The target is an aspartate kinase from Actinomycetaceae, or possibly one domain of it. The binder is a nanobody, and its site spans helices, two strands and a loop.

Target sequence: MSSYSDFDLALSKLHPHMYGKYVFLSERDGLPAGLEPFAQIREEEGLTSIVPLEQAKAAGLAAGKRIYRRITLDCDVSLEETGLTFTVASQLASQSIPCNVLSGLHHDHLMVPAARAQEAISLLEQLSQQAKGWLQY

Starting nanobody: QLQLVESGGGLVQPGGSLRLSCEASGFIFSLIDSYWYRQAPGKQRELVAFISSDGTTFYADSVKGRFTISRDNAKNTVYLQMNSLRPEDTAIYYCVTLEEDEPEVQGYWGKGTPVTVSS

Structure prediction before any mutation:
């Protein structure tokens, strides 16, 4: 996305949706059976898994873990798209909201601290509304 | 103030039974989930059993069919009935509750009660 109007159009269609609470786990021997992670990243230190909080609690893996909520951007963008992910992350950073971006094939997913999640989604909705207003004059 | 106090541990022969108790104080017990963990010397802590506030239970595979977790909300107490005890059940047993206390899941742990299974 290199043109100004393409960028504003993408922002106008951001459509952020809030989901439940998650924790990040790092397990050398893999994730215990019965857990259904949202995402996994293999790192040198082990397998990072993003798991719904209630599953982590029932498996005894939740103690001491930081609590995140997932905000998924409904817009379907190319993995080669430029600018949109940066703008979203920069907007949250301007309010000192930590943002962990997971780019899937179809959507960007933002893992934000649960305590800041309502503020984060409101900020993204305002950003999207501003873009809609600009496009309409 | 939330406090968790375990009792009922001790020395028992293989095949024997013990009943652990965990008395909770300082918050609304009927609304919390409760856990039993154990830690053997030189090993990591492991979940033994879980009971939710609504009574749903979970057991580690190593104790299924031998251990039973239960709760008595009138006494603010969680129990672990341990039957058919084996030497590998030897550990310090901890009563635990979790609280979603931003920014993280806060664990409240008792001091533990030692269980030794040996002939």
């Amino acid at each position: 996305m290199s043109s100004y109007s393409d960028f504003d159009l993408a922002l106008s269609k951001l459509h952020p949706h809030m989901y439940g609470k998650y924790v990040f786990l790092s397990e050398r021997d893999g994730l215990p059976a019965g857990l259904e992670p949202f995402a996994q990243i293999r790192e040198e230190e082990g397998l990072t898994s993003i798991v719904p909080l209630e599953q982590a609690k029932a498996a005894g893996l939740a103690a001491g873990k930081r609590i995140y909520r997932r905000i998924t951007l409904d817009c379907d963008v190319s993995l080669e798209e430029t600018g949109l992910t940066f703008t979203v992350a920069s907007q949250l950073a301007s309010q000192s909201i930590p943002c962990n971006v997971l780019s899937g094939l179809h959507h960007d997913h933002l893992m934000v601290p649960a305590a800041r999640a309502q503020e984060a989604i409101s900020l993204l909705e305002q950003l999207s509304q501003q873009a809609k207003g600009w496009l309409q004059y | 103030q939330l406090q968790l106090v375990e009792s009922g541990g001790g020395l028992v022969q293989p095949g024997g039974s013990l009943r652990l108790s965990c008395e909770a104080s300082g918050f609304i017990f009927s609304l919390i989930d409760s856990y039993w963990y154990r830690q053997a010397p030189g090993k990591q802590r492991e979940l033994v059993a879980f009971i939710s506030s609504d009574g749903t239970t979970f057991y580690a595979d190593s104790v299924k069919g031998r251990f039973t977790i239960s709760r008595d909300n009138a006494k603010n107490t969680v129990y672990l009935q341990m039957n058919s005890l084996r030497p590998e059940d030897t550990a310090i047993y901890y009563c635990v509750t979790l609280e979603e206390d931003e920014p993280e899941v806060q664990g409240y742990w008792g001091k533990g009660t030692p269980v030794t299974v040996s002939s």

Numbering runs sequentially along each chain and follows no antibody scheme. The target's site comprises L53, E54, K57, A58, A59, A114 and A115 in helices, K21 and I67 in strands, and loop residues G60 and A62 through R66.

Nothing here is measured: structures and outcomes alike come from a prediction model. Each mutant is compared with the reference, the best design so far.

## P103D

In the binder's CDR3 loop, P103 rests against target R66 and shares a backbone hydrogen bond with I67. What would you expect from P103D?

Expect much stronger binding, according to the model. D103 keeps the I67 bond and leaves R66 to touch target A115 and hydrogen-bond to its backbone. Either that bond or the removal of a rigid proline could explain the gain. This mutant becomes the reference.

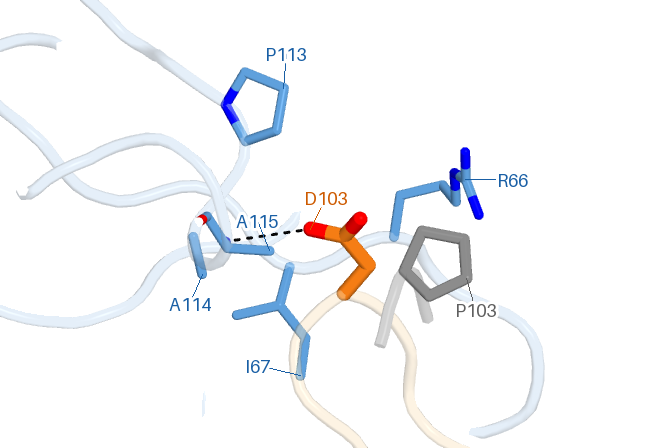
P103D beside target R66, I67 and A115, with the old side chain gray, the new one orange and target residues blue. In every panel, a dashed line is a polar contact in that particular model; the text goes by what most predictions agree on, which may be fewer bonds.

## L98W/D103F

Binder L98 lies against target K57 and A63, while D103 bonds to I67 and A115. Does L98W/D103F damage binding?

It does; predicted binding suffers badly. W98 bonds to the backbone of K57, but binder Y35 loses its own bond there and D33 loses its salt bridge to that lysine. F103 gives up the A115 hydrogen bond. The bulky tryptophan may displace its neighbours, though the two effects are not separated.

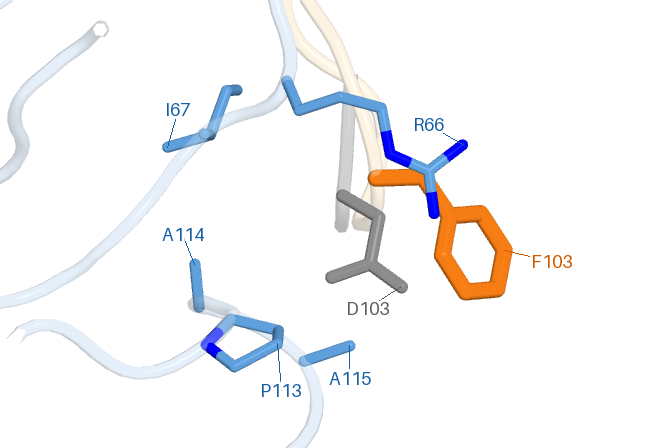
D103F beside target R66, I67 and A115.

## L98D/D103P

The same binder residues, L98 on target K57 and A63 and D103 on I67 and A115, now change differently. Does L98D/D103P leave affinity intact?

No, predicted affinity drops sharply, and the model cannot place the binder reliably. Restoring proline undoes the earlier gain, and aspartate at 98 probably adds the cost of burying a charge.

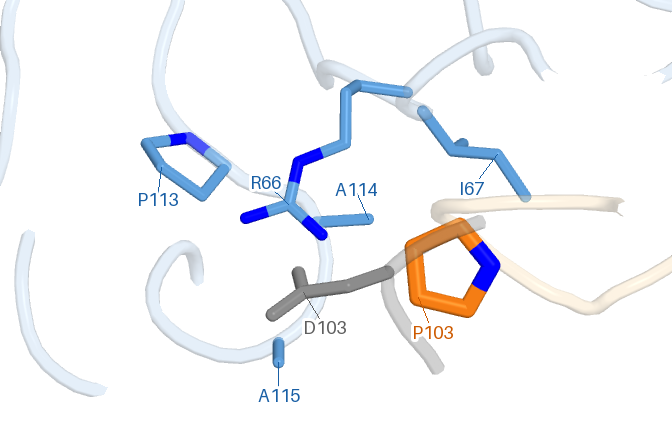
D103P, overlaid on the earlier design's pose, near target R66, I67 and A115.

## E100D/E104P

Binder E100 forms salt bridges with target K21 and K57 and touches L53 and I67; binder E104 pairs with R66. What verdict would you give E100D/E104P?

Strongly unfavourable; computed binding goes down, with no trustworthy pose to inspect. Aspartate may be too short to reach both lysines, while proline removes a charge and constrains the backbone. Either could be responsible.

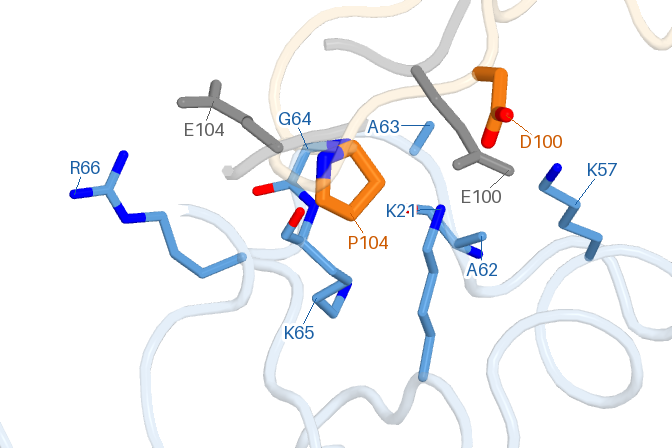
E100D/E104P, overlaid on the earlier design's pose, near target K21, K57 and R66.

## D33Y

In CDR1, binder D33 makes a salt bridge with target K57. Does D33Y retain less affinity than the reference?

Yes, it is predicted to retain less. Y33 leans on K57 and hydrogen-bonds to target E54, while binder F50 loses contact with K57. The new contacts apparently do not repay the lost charge pair.

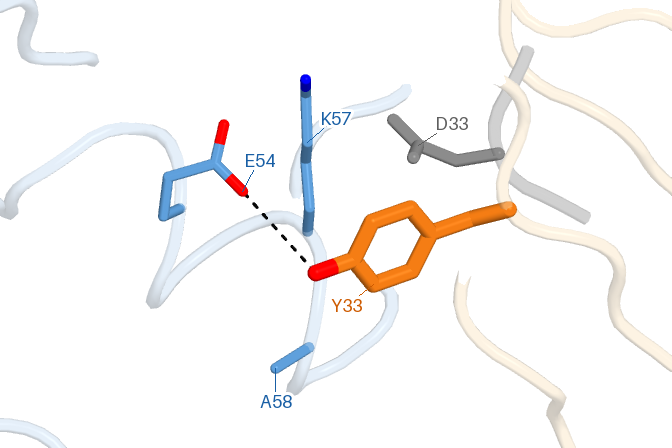
D33Y beside target E54, K57 and A58.

## E100A

Binder E100 bridges target K21 and K57, but also sits near the like-charged E54. What would you expect from E100A?

Expect far weaker binding; the model finds no dependable arrangement for the complex. Alanine removes the salt bridges and most of the side chain, which probably outweighs any relief from repulsion.

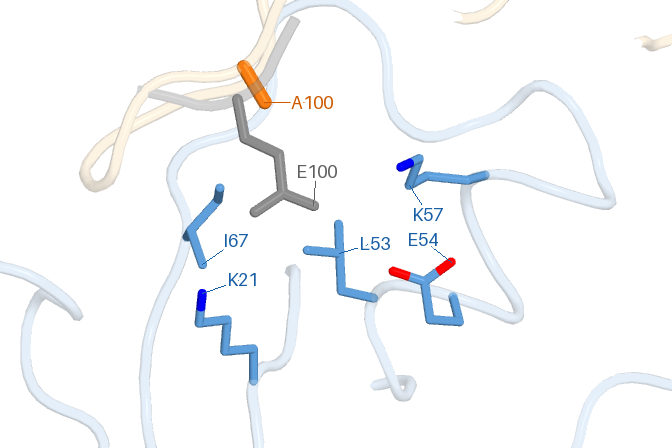
E100A with target K21, E54 and K57.

## D103E

Binder D103 hydrogen-bonds to the backbones of target I67 and A115. Does lengthening it with D103E damage binding?

It doesn't; predicted binding is stable. E103 keeps the I67 bond and loses its A115 contacts, but binder E102 gains a backbone bond to A115, which may compensate. The reference keeps D103.

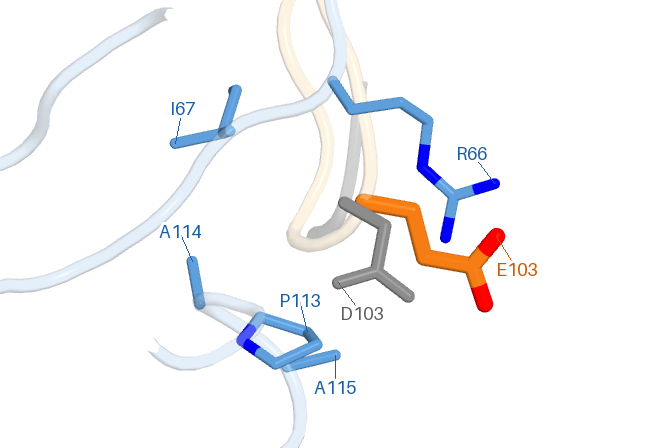
D103E beside target R66, I67 and A115.

## F58Y

In CDR2, binder F58 only grazes target A58. Does F58Y leave affinity intact?

Yes, modelled affinity is about the same. Tyrosine makes equally little contact, so its hydroxyl seems to add nothing. The mutation is not carried forward.

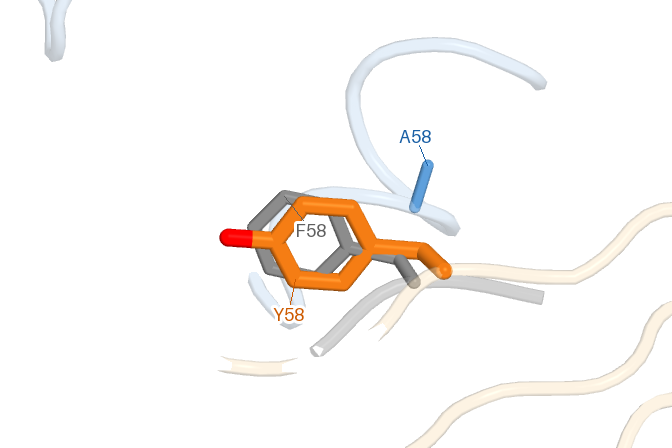
F58Y beside target A58.

## F58Y/D103P

Binder F58 brushes target A58, and D103 holds I67 and A115. What verdict would you give F58Y/D103P?

Unfavourable; predicted binding falls steeply. Y58 remains marginal, while P103 keeps the I67 bond but trades A115 for R66. Since F58Y alone is neutral, proline is the likely cause, perhaps because its ring keeps the loop from bonding to A115.

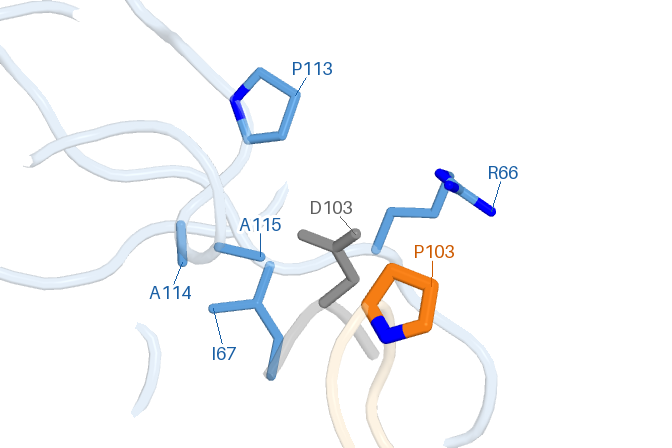
D103P beside target R66, I67 and A115.

## E104D/V105E

Binder E104 pairs with target R66. Binder V105 nestles against A62 and I67, its backbone bonded to G64 and K65. Does E104D/V105E retain less affinity than the reference?

Yes, far less in the prediction, which yields no reliable pose. A charge in valine's nonpolar niche is a plausible cause, though shortening residue 104 may also weaken its salt bridge.

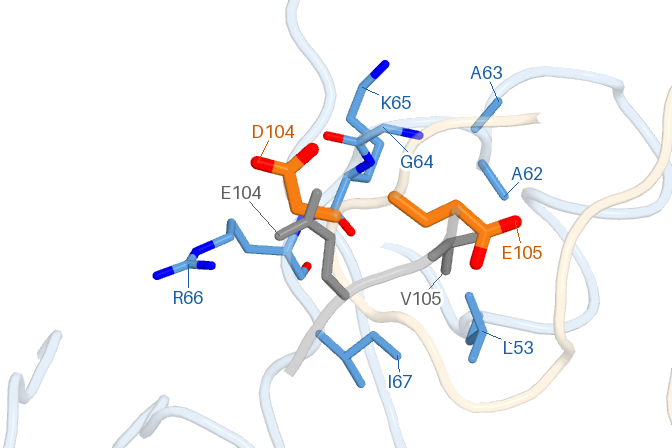
E104D/V105E, overlaid on the earlier design's pose, near target A62, R66 and I67.

## F58N

The ring of binder F58 scarcely reaches target A58. What would you expect from the smaller, polar F58N?

Expect stronger binding, as modelled. N58 hydrogen-bonds to the backbone of target A58, so a short amide appears to suit this spot better than either aromatic ring. The new reference carries F58N/P103D.

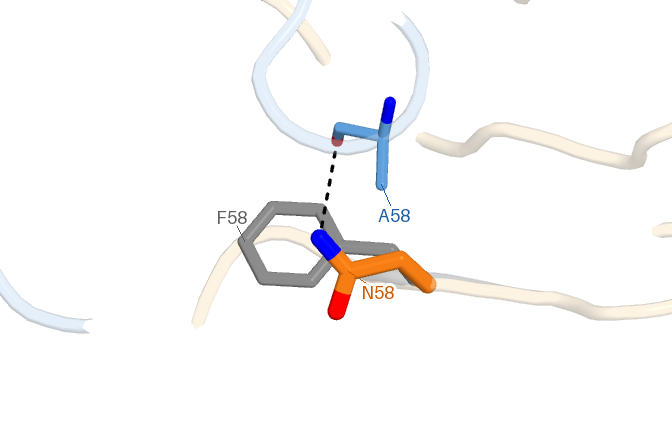
F58N beside target A58.

## F50Y/D103I

Binder F50 lies against target K57 and A58. In this reference, D103 pairs with R66 besides bonding to I67 and A115. Does F50Y/D103I damage binding?

It doesn't; predicted binding improves, and both mutations join the reference. Y50 touches the same residues as before. I103 keeps only the I67 backbone bond, while binder E102 gains one to A115. These contacts do not clearly explain the improvement, and neither mutation can be credited alone.

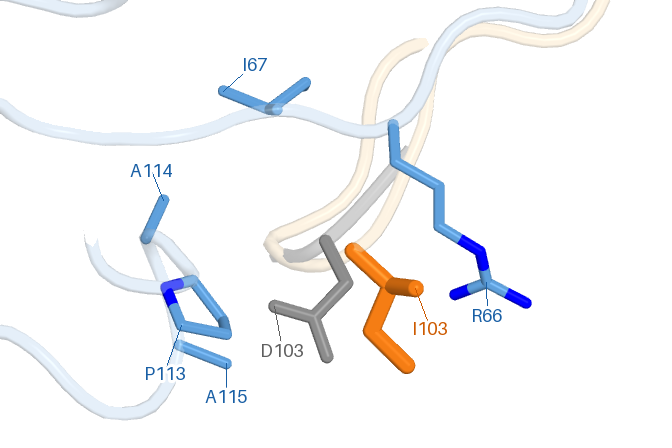
D103I beside target R66, I67 and A115.

## L98Y

Binder L98 still sits against target K57 and A63. Does L98Y leave affinity intact?

No, computed affinity drops. Y98 and binder Y37 bond to the K57 backbone, but Y35 loses that bond and D33 loses its salt bridge. Tryptophan shows the same rearrangement, suggesting that large rings here disrupt the binder's hold on K57.

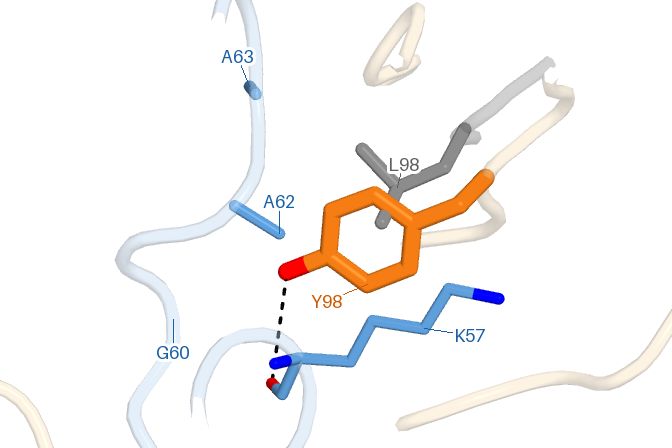
L98Y among target K57, G60, A62 and A63.

## I103E/V105L

Binder I103 bonds through its backbone to target I67, and V105 fits against A62 and I67. What verdict would you give I103E/V105L?

Unfavourable; predicted binding goes down. E103 gains a salt bridge to target R66 and L105 reaches L53, yet binder E102 loses its hold on A115. The loop may shift to accommodate one of the new side chains.

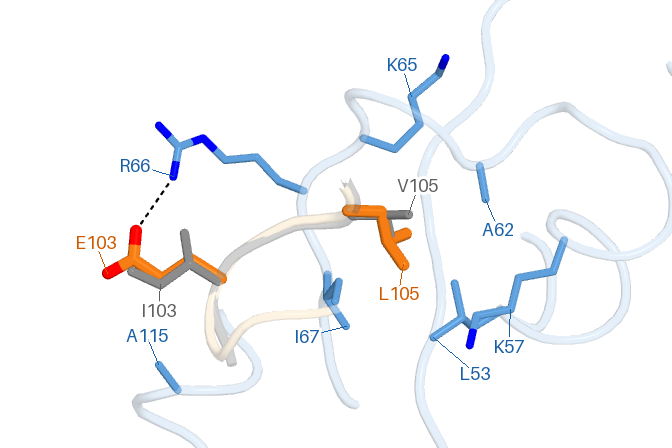
I103E/V105L near target L53, R66, I67 and A115.

## E102M/V105Y

Binder E102 touches target A115 and shares a backbone bond with it, while V105 contacts A62 and I67. Does E102M/V105Y retain less affinity than the reference?

Yes, the model gives it less. M102 touches A115 without the bond, and Y105 exchanges I67 for target K57, which binder L98 no longer touches. Tyrosine may be too large for the niche, although methionine could share the blame.

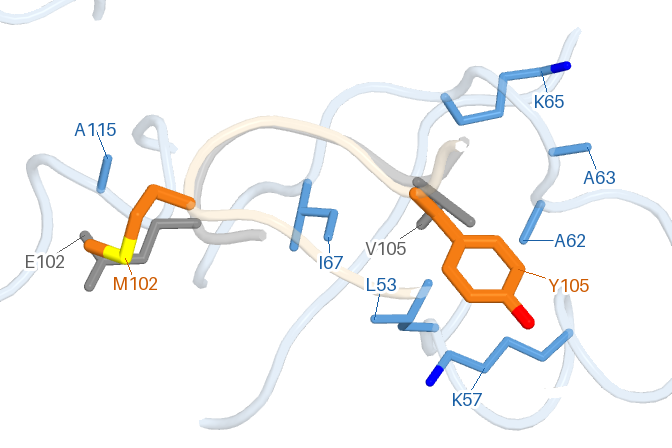
E102M/V105Y near target K57, A62, I67 and A115.

## V105L

Binder V105 sits against target A62 and I67 and bonds to G64 and K65. What would you expect from V105L by itself?

Expect weaker binding in the model. Leucine keeps these contacts and adds target L53, but binder E102 again lets go of A115. This mutation is thus enough to reproduce the setback of I103E/V105L, plausibly because extra bulk nudges the loop out of place.

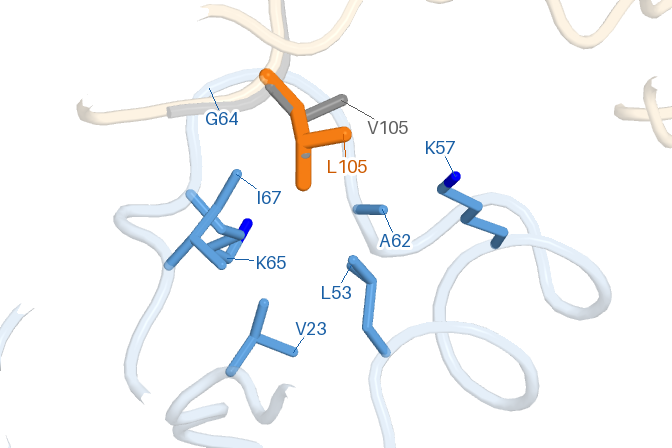
V105L among target L53, A62 and I67.

## I103V

Binder I103 engages target I67 only through a backbone bond. Does I103V damage binding?

It doesn't; computed binding holds steady. V103 makes the same bond, so the missing methyl group seems dispensable. The reference keeps I103.

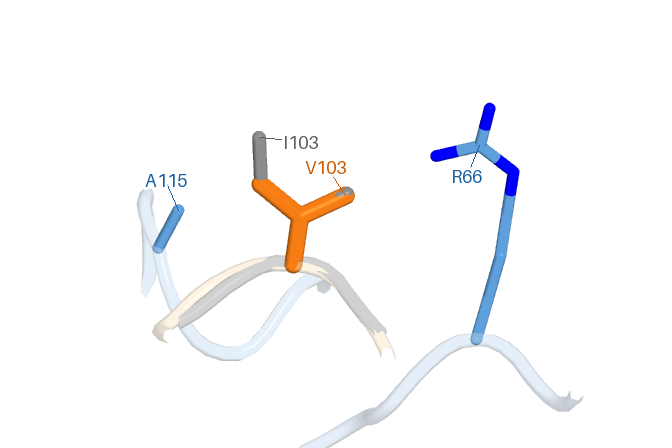
I103V beside target R66 and A115.

## What the target favors

The best design is F50Y/F58N/P103I, predicted to bind far better than the start.

Its sequence: QLQLVESGGGLVQPGGSLRLSCEASGFIFSLIDSYWYRQAPGKQRELVAYISSDGTTNYADSVKGRFTISRDNAKNTVYLQMNSLRPEDTAIYYCVTLEEDEIEVQGYWGKGTPVTVSS

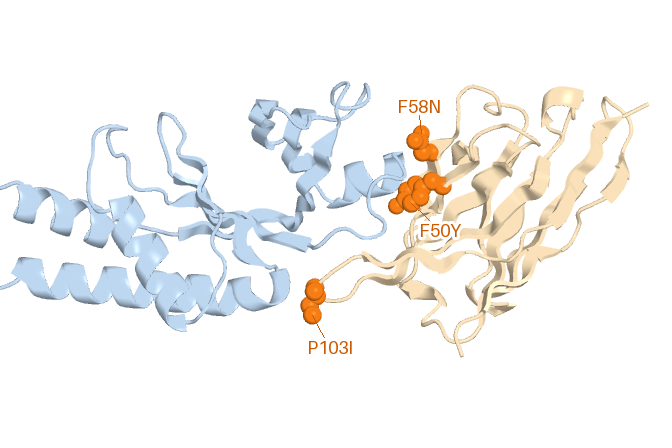
The final complex, with the target pale blue, the binder pale orange and the side chains of F50Y/F58N/P103I as orange spheres.

The predictions favor a binder that surrounds target K57. Acidic D33 and E100 pair with it, and E100 also reaches K21. Binder Y35 bonds to the K57 backbone, while an aromatic ring at 50 and leucine at 98 lie against that residue. At binder position 58, asparagine is preferred to an aromatic ring.

CDR3 holds the target largely through its backbone: 102 bonds to A115, 103 to I67, and 105 to G64 and K65. Position 103 accepts acidic or branched nonpolar side chains, whereas 105 does best with compact valine. The predictions argue against proline at 103, large rings or aspartate at 98, extra bulk or charge at 105, and removing the acids at 33 and 100.